Interviewer: The target is a SnoaL-like domain-containing protein from Gammaproteobacteria, or possibly one domain of it, with this sequence: MLNVLFDNYIEAVIEKSPSKLASLFCDDGILKLPFRTGRPIIEGNSNILEHYLASFGQAPLVFVSIEDVEIYDTADCDTFIIEYRLNGKTLPEKRGFYCLYINVFKVKNGKIKELHDYEDVLNRELILLNN

The starting design is a 68-residue minibinder: MELSREYFKDKSPEEVVEVIAEFLEGEREELGIPKEVYVKLMRLAAKNVITNEEGYEVNERYVRRVES

Modelled complex:
């Protein structure tokens, strides 16, 4: 069910757990990051895991909560759009920040077949530059 | 095309809106994104190209134009 899948997705992000996050994708799952440099398309569960391992290993920040969640249905019953805000803190200063997200999830058999992750890239880069 | 501050640093507000619209056109059609969400995607994309005080002006102009 989408609610459980999304809750697990956010929990994995908050825990900074690459293996938990990758496990939510189909074996042939696809991750797209359209707002990042090069508009990466990452195909296959192993490549998605490697992506998250690299990503989570570099950031001196932690996400602590989610808010402003809105879900939009589409004409495709297996495609869902979720808008949300992640609140976080920098480390070690613990300064509050937030990032805005819009995700398009294509779901198959209770797993993520395809995720388009539209990210607040500039805010994240500014946070990282200040460390 | 990429959403990078370097690419947009010398673009007029009108050019920024047009480039973002072209950037998102395939996403809108292919994914069946509702108009309400498309507006939010354009706002988020514009946020990613803020490079100076003029970036603020682009965001406000973009918001006004899309809300009509």

Where do the two meet?

Designer: The structures and binding effects described here are all computed, not measured. The binder's second and third helices lie across target strands carrying Tyr72, Ile81, Ile102, Val104, His116 and Tyr118. Beside these are a target loop bearing Phe35 and Arg39, and the stretch from Glu119 to Leu122. Each variant is compared with its parent, the best design so far.

Interviewer: What does G32M/E36D do?

Designer: It is predicted to weaken binding greatly. In the parent, loop residue Gly32 grazes target Thr74, and Glu36 in helix 3 rests on target Tyr72. The variant cannot be placed reliably, so its contacts are unknown. Losing glycine's flexibility or shortening the acid could matter, but the pair doesn't separate them. Neither is kept.

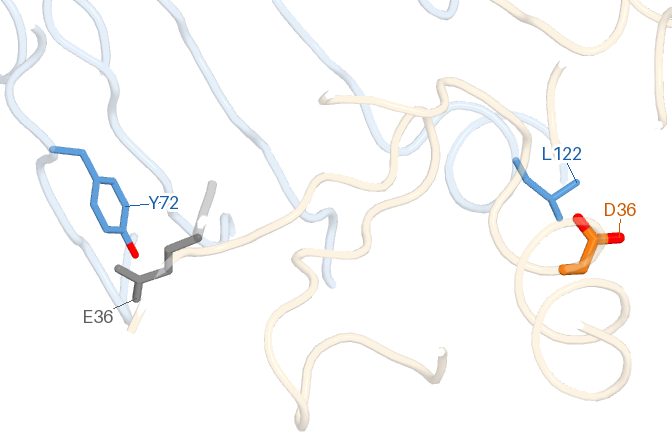
E36D is overlaid on the parent's pose, with the old side chain gray, the new one orange, and target Tyr72 and Leu122 blue. These views use one predicted model apiece and draw its polar contacts as dashes; the text follows the consensus of the predictions, so the two can differ.

Interviewer: How about M1E/K47E?

Designer: Binding is predicted to weaken sharply, so the parent stays. Binder Met1 only brushes target Arg39, while Lys47 in helix 3 forms a salt bridge with target Asp120. No dependable pose emerges, but Glu47 would put an acid beside an acid, a plausible cost alongside any effect of M1E.

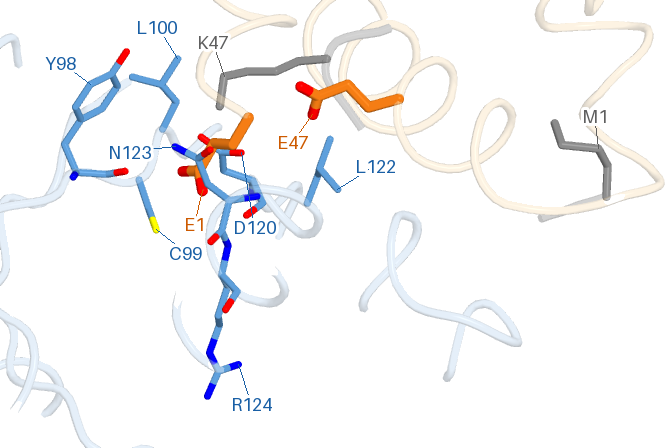
M1E/K47E is laid onto the parent's pose, with target residues including Asp120, Leu122 and Arg124.

Interviewer: And F23M/E27F, in helix 2?

Designer: That pair is predicted to weaken binding severely and is dropped. Binder Phe23 lies against target Pro34, Phe35 and Arg39. Binder Glu27 pairs with that arginine and hydrogen-bonds to target His116 and Tyr118. The variant's placement is uncertain, though it gives up both an aromatic ring at 23 and a polar group at 27.

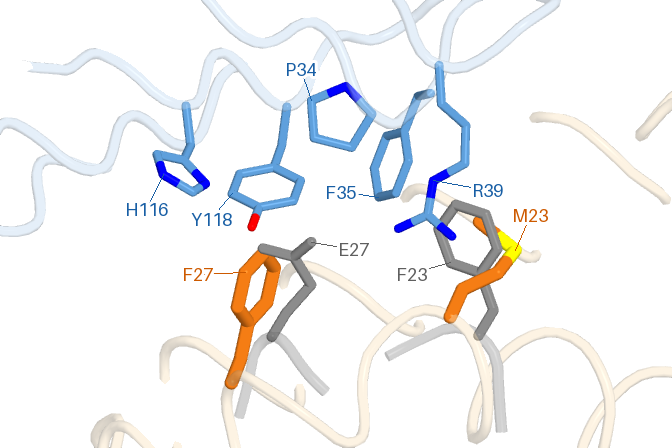
F23M/E27F is superimposed on the parent's pose beside target Pro34, Phe35, Arg39, His116 and Tyr118.

Interviewer: What happens with M1Q/L3A?

Designer: It is predicted to weaken binding, though less drastically, and is not kept. In the binder's opening loop, Met1 has only its glancing contact, whereas Leu3 leans on target Phe35. Alanine may be too short to cover that ring, but with two substitutions and no trustworthy pose, this is tentative.

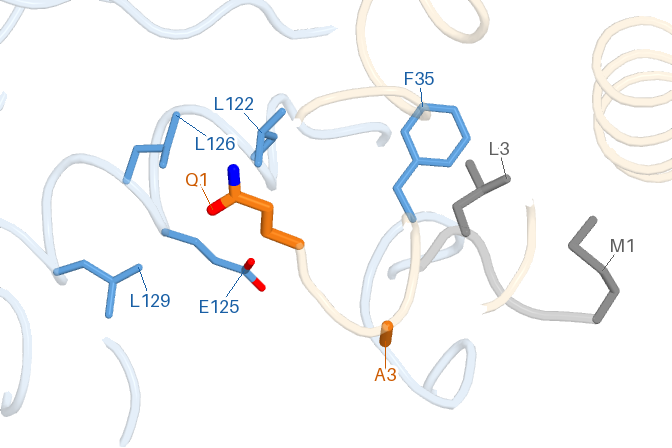
M1Q/L3A appears on the parent's pose with target Phe35, Leu122, Glu125, Leu126 and Leu129.

Interviewer: What about P34Y/K40A?

Designer: The prediction is much weaker binding, and the parent stands. Binder Pro34, in a loop, just reaches target Asp73 and Ile81. Lys40 in helix 3 forms salt bridges with target Glu70 and Glu83 and a hydrogen bond to Tyr72. The variant has no clear pose. Alanine cannot supply those bonds, although replacing a rigid proline might also unsettle the loop.

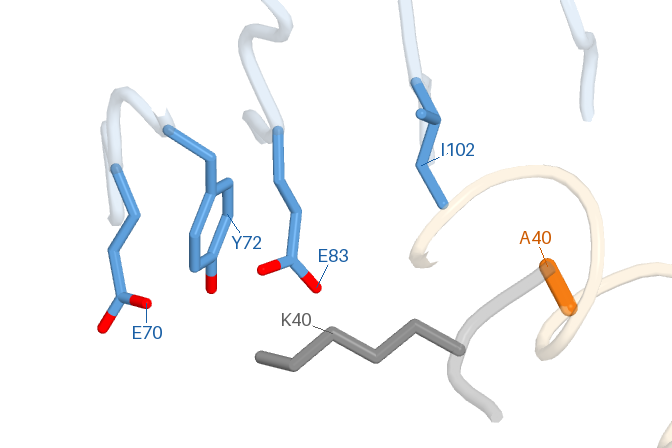
K40A is set on the parent's pose among target Glu70, Tyr72, Glu83 and Ile102.

Interviewer: How does N48L fare alone?

Designer: It is predicted to weaken binding greatly and is discarded. Binder Asn48, in helix 3, hydrogen-bonds to the target backbone at Glu119, Val121 and Leu122. Leucine's contacts cannot be assigned with confidence. It is similar in size but has no side-chain amide, which suggests that hydrogen bonding matters here more than filling space.

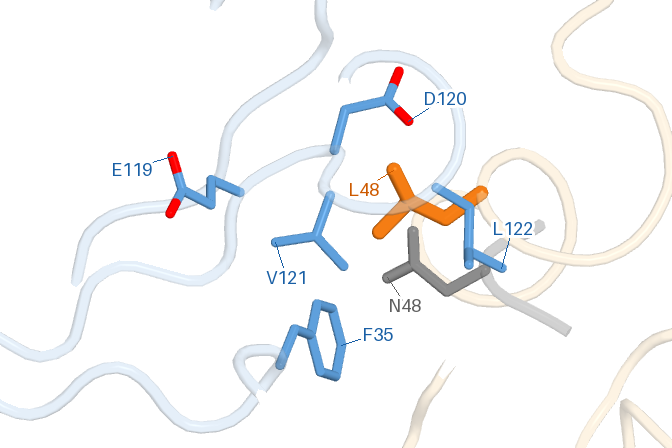
N48L is shown with target Phe35 and Glu119 through Leu122.

Interviewer: And L44V?

Designer: Much weaker binding is predicted, so leucine stays. From helix 3, binder Leu44 reaches target Phe35, Ile102, Tyr118 and Asp120. The variant yields no reliable arrangement. Valine is still hydrophobic, but it is shorter and less comfortable in a helix, so it may fail to span this patch.

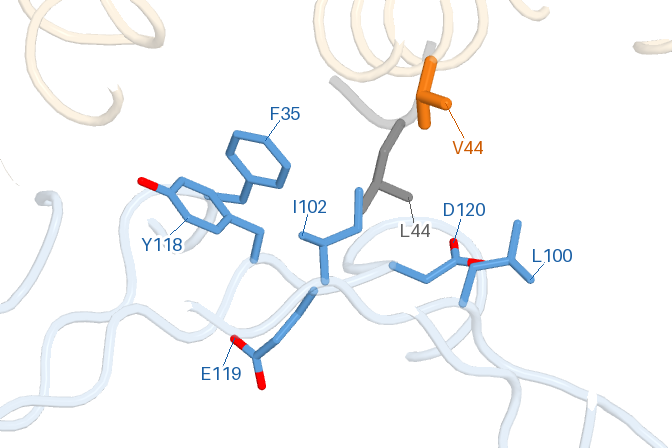
L44V is overlaid on the parent's pose near target Phe35, Leu100, Ile102, Tyr118 and Asp120.

Interviewer: What does L41S do, one turn away?

Designer: This substitution is predicted to weaken binding substantially and is left behind. Binder Leu41 sits against target Ile102 and Tyr118. Where serine would sit is unresolved, but a small polar side chain would probably leave those nonpolar surfaces poorly covered.

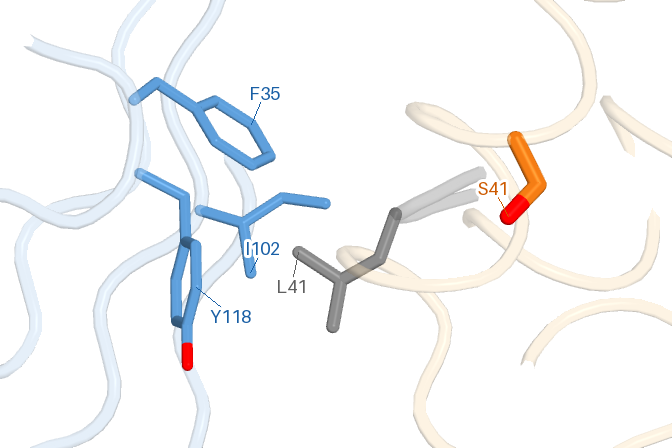
L41S is placed on the parent's pose with target Phe35, Ile102 and Tyr118.

Interviewer: What about E27N by itself?

Designer: It is predicted to weaken binding steeply, so Glu27 remains. There is no convincing pose for the variant. Asparagine is polar but shorter and uncharged, and presumably cannot reproduce glutamate's links to target Arg39, His116 and Tyr118. Which link matters most is not established.

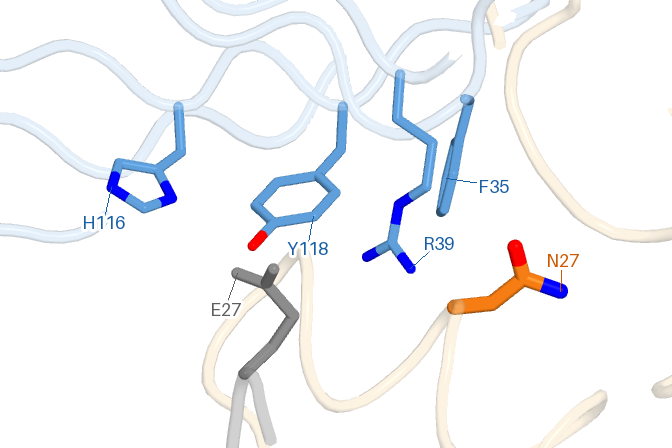
E27N is laid onto the parent's pose beside target Phe35, Arg39, His116 and Tyr118.

Interviewer: And E27K/L41R?

Designer: Predicted binding weakens greatly, and both are dropped. The complex is too uncertain to read, but in the parent's arrangement, binder Lys27 would bring a positive charge toward target Arg39. Binder Arg41 would put another where leucine meets target Ile102 and Tyr118. Either could be costly.

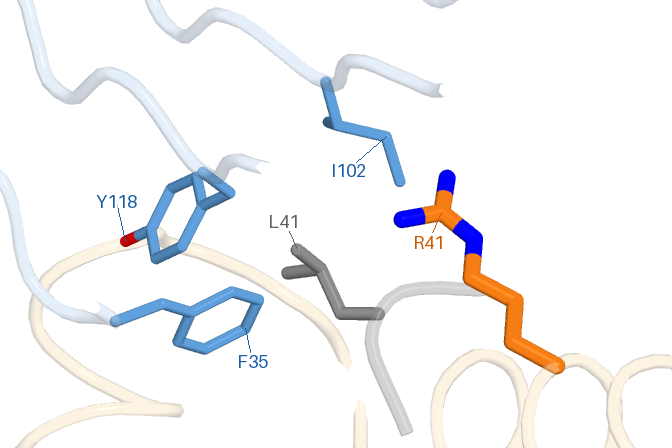
L41R is superimposed on the parent's pose with target Phe35, Ile102 and Tyr118.

Interviewer: What happens with L44M/V58L?

Designer: It is predicted to strengthen binding greatly and becomes the parent. Binder Met44 still meets target Phe35, Ile102 and Tyr118, and touches Glu119 instead of Asp120. Position 58, in helix 4, has no lasting target contact before or after. Elsewhere, binder Val37 gains target Ile102, binder Phe23 loses target Phe35, and binder Glu27 loses its bonds to target Arg39 and His116. Methionine's long, flexible chain may fit the patch better, but Leu58 could help the binder's own fold, so neither gets sole credit.

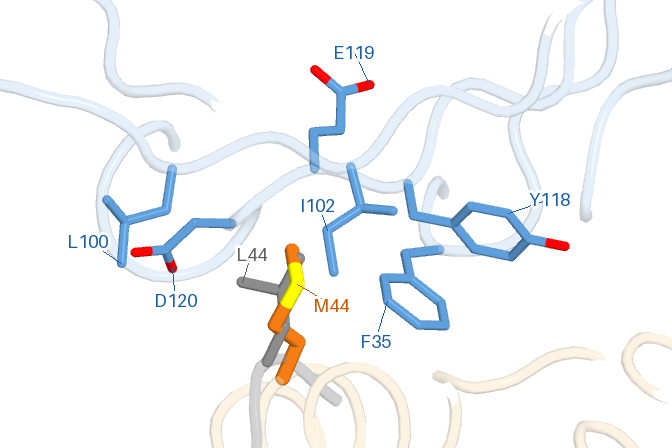
L44M is shown among target Phe35, Leu100, Ile102, Tyr118, Glu119 and Asp120.

Interviewer: How does E27F/N48F fare on that parent?

Designer: The pair is predicted to weaken binding severely and is not adopted. In this parent, Glu27 hydrogen-bonds to target Tyr118, and Asn48 to the backbone of target Leu122. The variant cannot be positioned confidently. Phenylalanine's side chain can make neither bond, which fits the earlier losses at both positions.

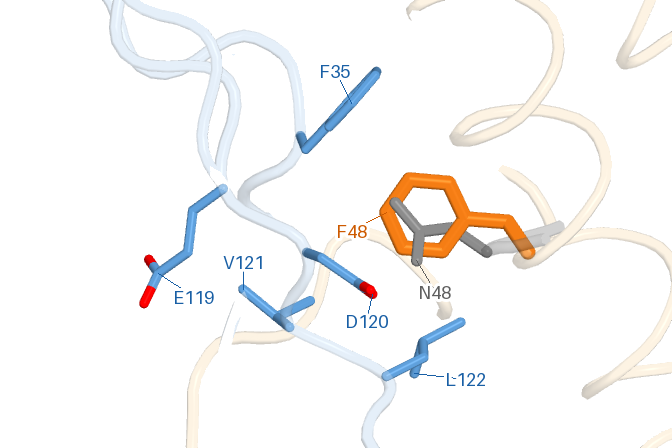
N48F appears with target Phe35 and Glu119 through Leu122.

Interviewer: And L31F, in helix 2?

Designer: Binding is predicted to weaken greatly, so Leu31 stays. That leucine contacts target Val104 and His116, while phenylalanine keeps His116 but trades Val104 for Glu114. Binder Glu27 regains its bond to target His116, yet binder Glu30 loses a salt bridge with target Lys32, and binder Val37 loses target Ile102. The ring may be too bulky to sit where leucine does.

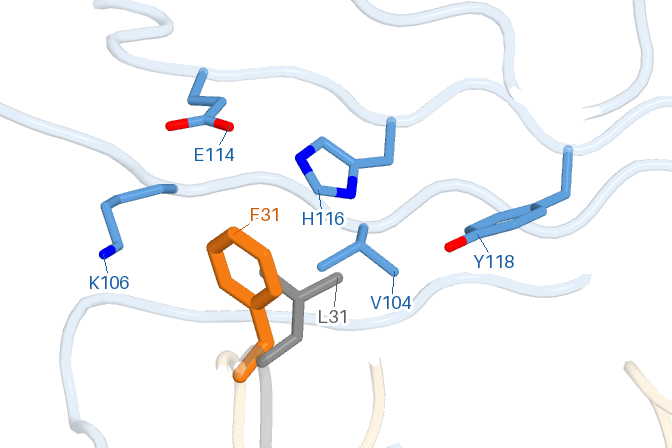
L31F is shown beside target Val104, Lys106, Glu114, His116 and Tyr118.

Interviewer: What does E67L do?

Designer: Predicted binding is essentially unchanged, and the parent is retained. Neither side chain at this helix 4 position steadily touches the target, which probably explains the indifference. Binder Asn48 gains packing against target Leu122, while binder Glu2 loses target Thr37 and Gly38.

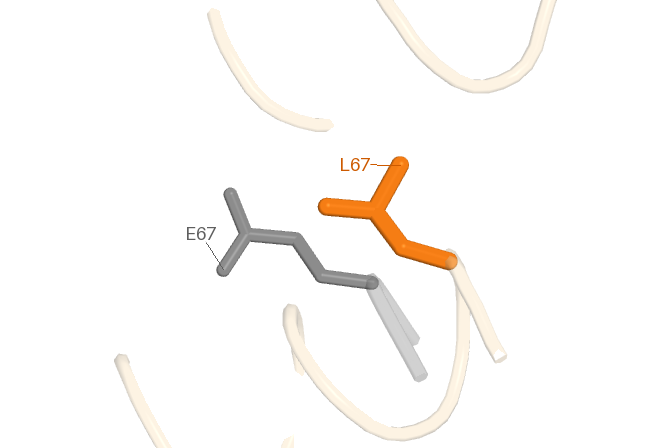
E67L is shown with no target residue near enough to draw.

Interviewer: How about V49F?

Designer: It is predicted to strengthen binding and is carried forward. Binder Val49, in helix 3, has no persistent target contact, but phenylalanine reaches target Phe35. Binder Met44 also gains target Leu100, and binder Asn48 gains target Asp120. Binder Glu2 loses target Thr37 and Gly38, and binder Val37 loses target Ile102. The added contact between aromatic rings is a likely source of the net benefit.

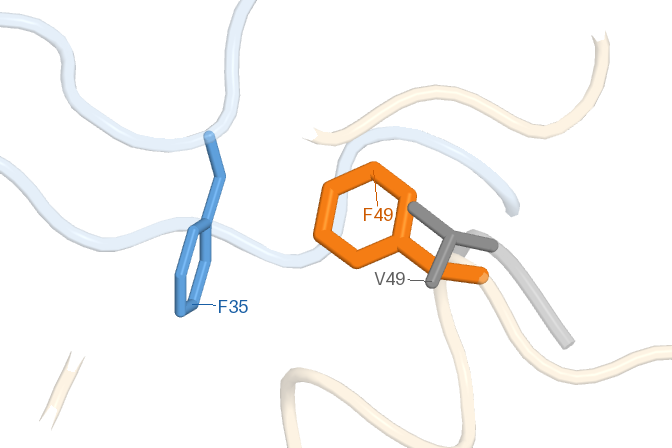
V49F is shown with target Phe35.

Interviewer: And A45F?

Designer: This one is predicted to weaken binding sharply, so alanine stays. Binder Ala45, in helix 3, already touches target Phe35, and phenylalanine does too. However, binder Leu3 and Leu24 both lose that ring, and the salt bridge from binder Glu30 to target Lys32 disappears, although binder Glu27 regains target His116. Extra bulk at an already close contact seems to displace its neighbors.

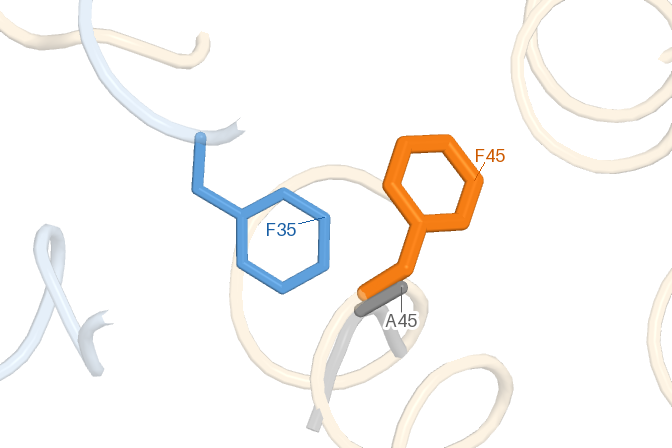
A45F appears beside target Phe35.

Interviewer: What about E36A?

Designer: It is predicted to leave binding about the same and is not kept. Binder Glu36 rests on target Tyr72, while alanine makes no steady contact, so that packing looks dispensable. This casts suspicion on G32M in the earlier pair, although aspartate is not alanine and the parents differ.

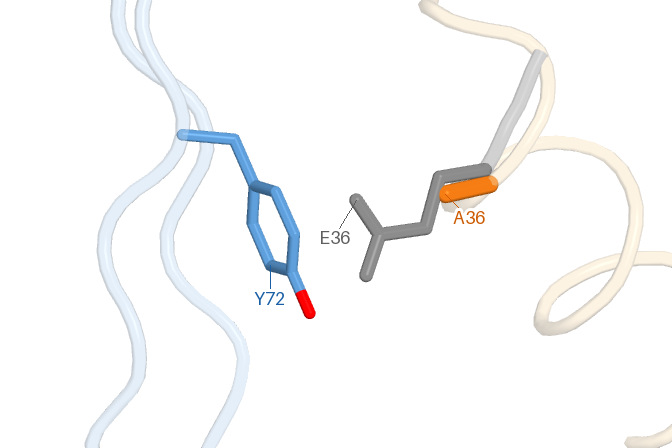
E36A is shown with target Tyr72.

Interviewer: Which design comes out best overall?

Designer: The one carrying L44M/V49F/V58L, which has a confidently modelled interface and is predicted to bind much more strongly than the start. Its sequence is: MELSREYFKDKSPEEVVEVIAEFLEGEREELGIPKEVYVKLMRMAAKNFITNEEGYELNERYVRRVES

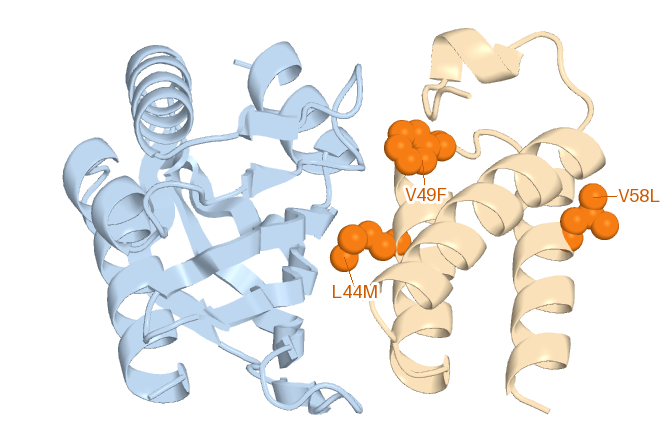
The final complex has the target in pale blue and the binder in pale orange, with the L44M/V49F/V58L side chains as orange spheres.

Interviewer: So what does this target want from a binder?

Designer: The predictions favor a closely fitted hydrophobic center. That means binder Leu41 and Met44 over target Ile102 and Tyr118, though methionine's benefit is seen only together with Leu58, and binder Leu31 against target Val104. Around target Phe35, they favor an aromatic ring at binder position 49 and a small side chain at 45.

They also favor particular polar partners: binder Glu27 for target Tyr118, and binder Asn48 for the target backbone from Glu119 to Leu122. Binder Lys40 and Lys47, near target acids, look worth keeping, though that evidence comes from paired substitutions. Binder positions 36 and 67 appear more tolerant. The predictions argue against shortening or adding polarity to the central hydrophobic residues, replacing Glu27 or Asn48, and forcing large rings into positions 31 and 45.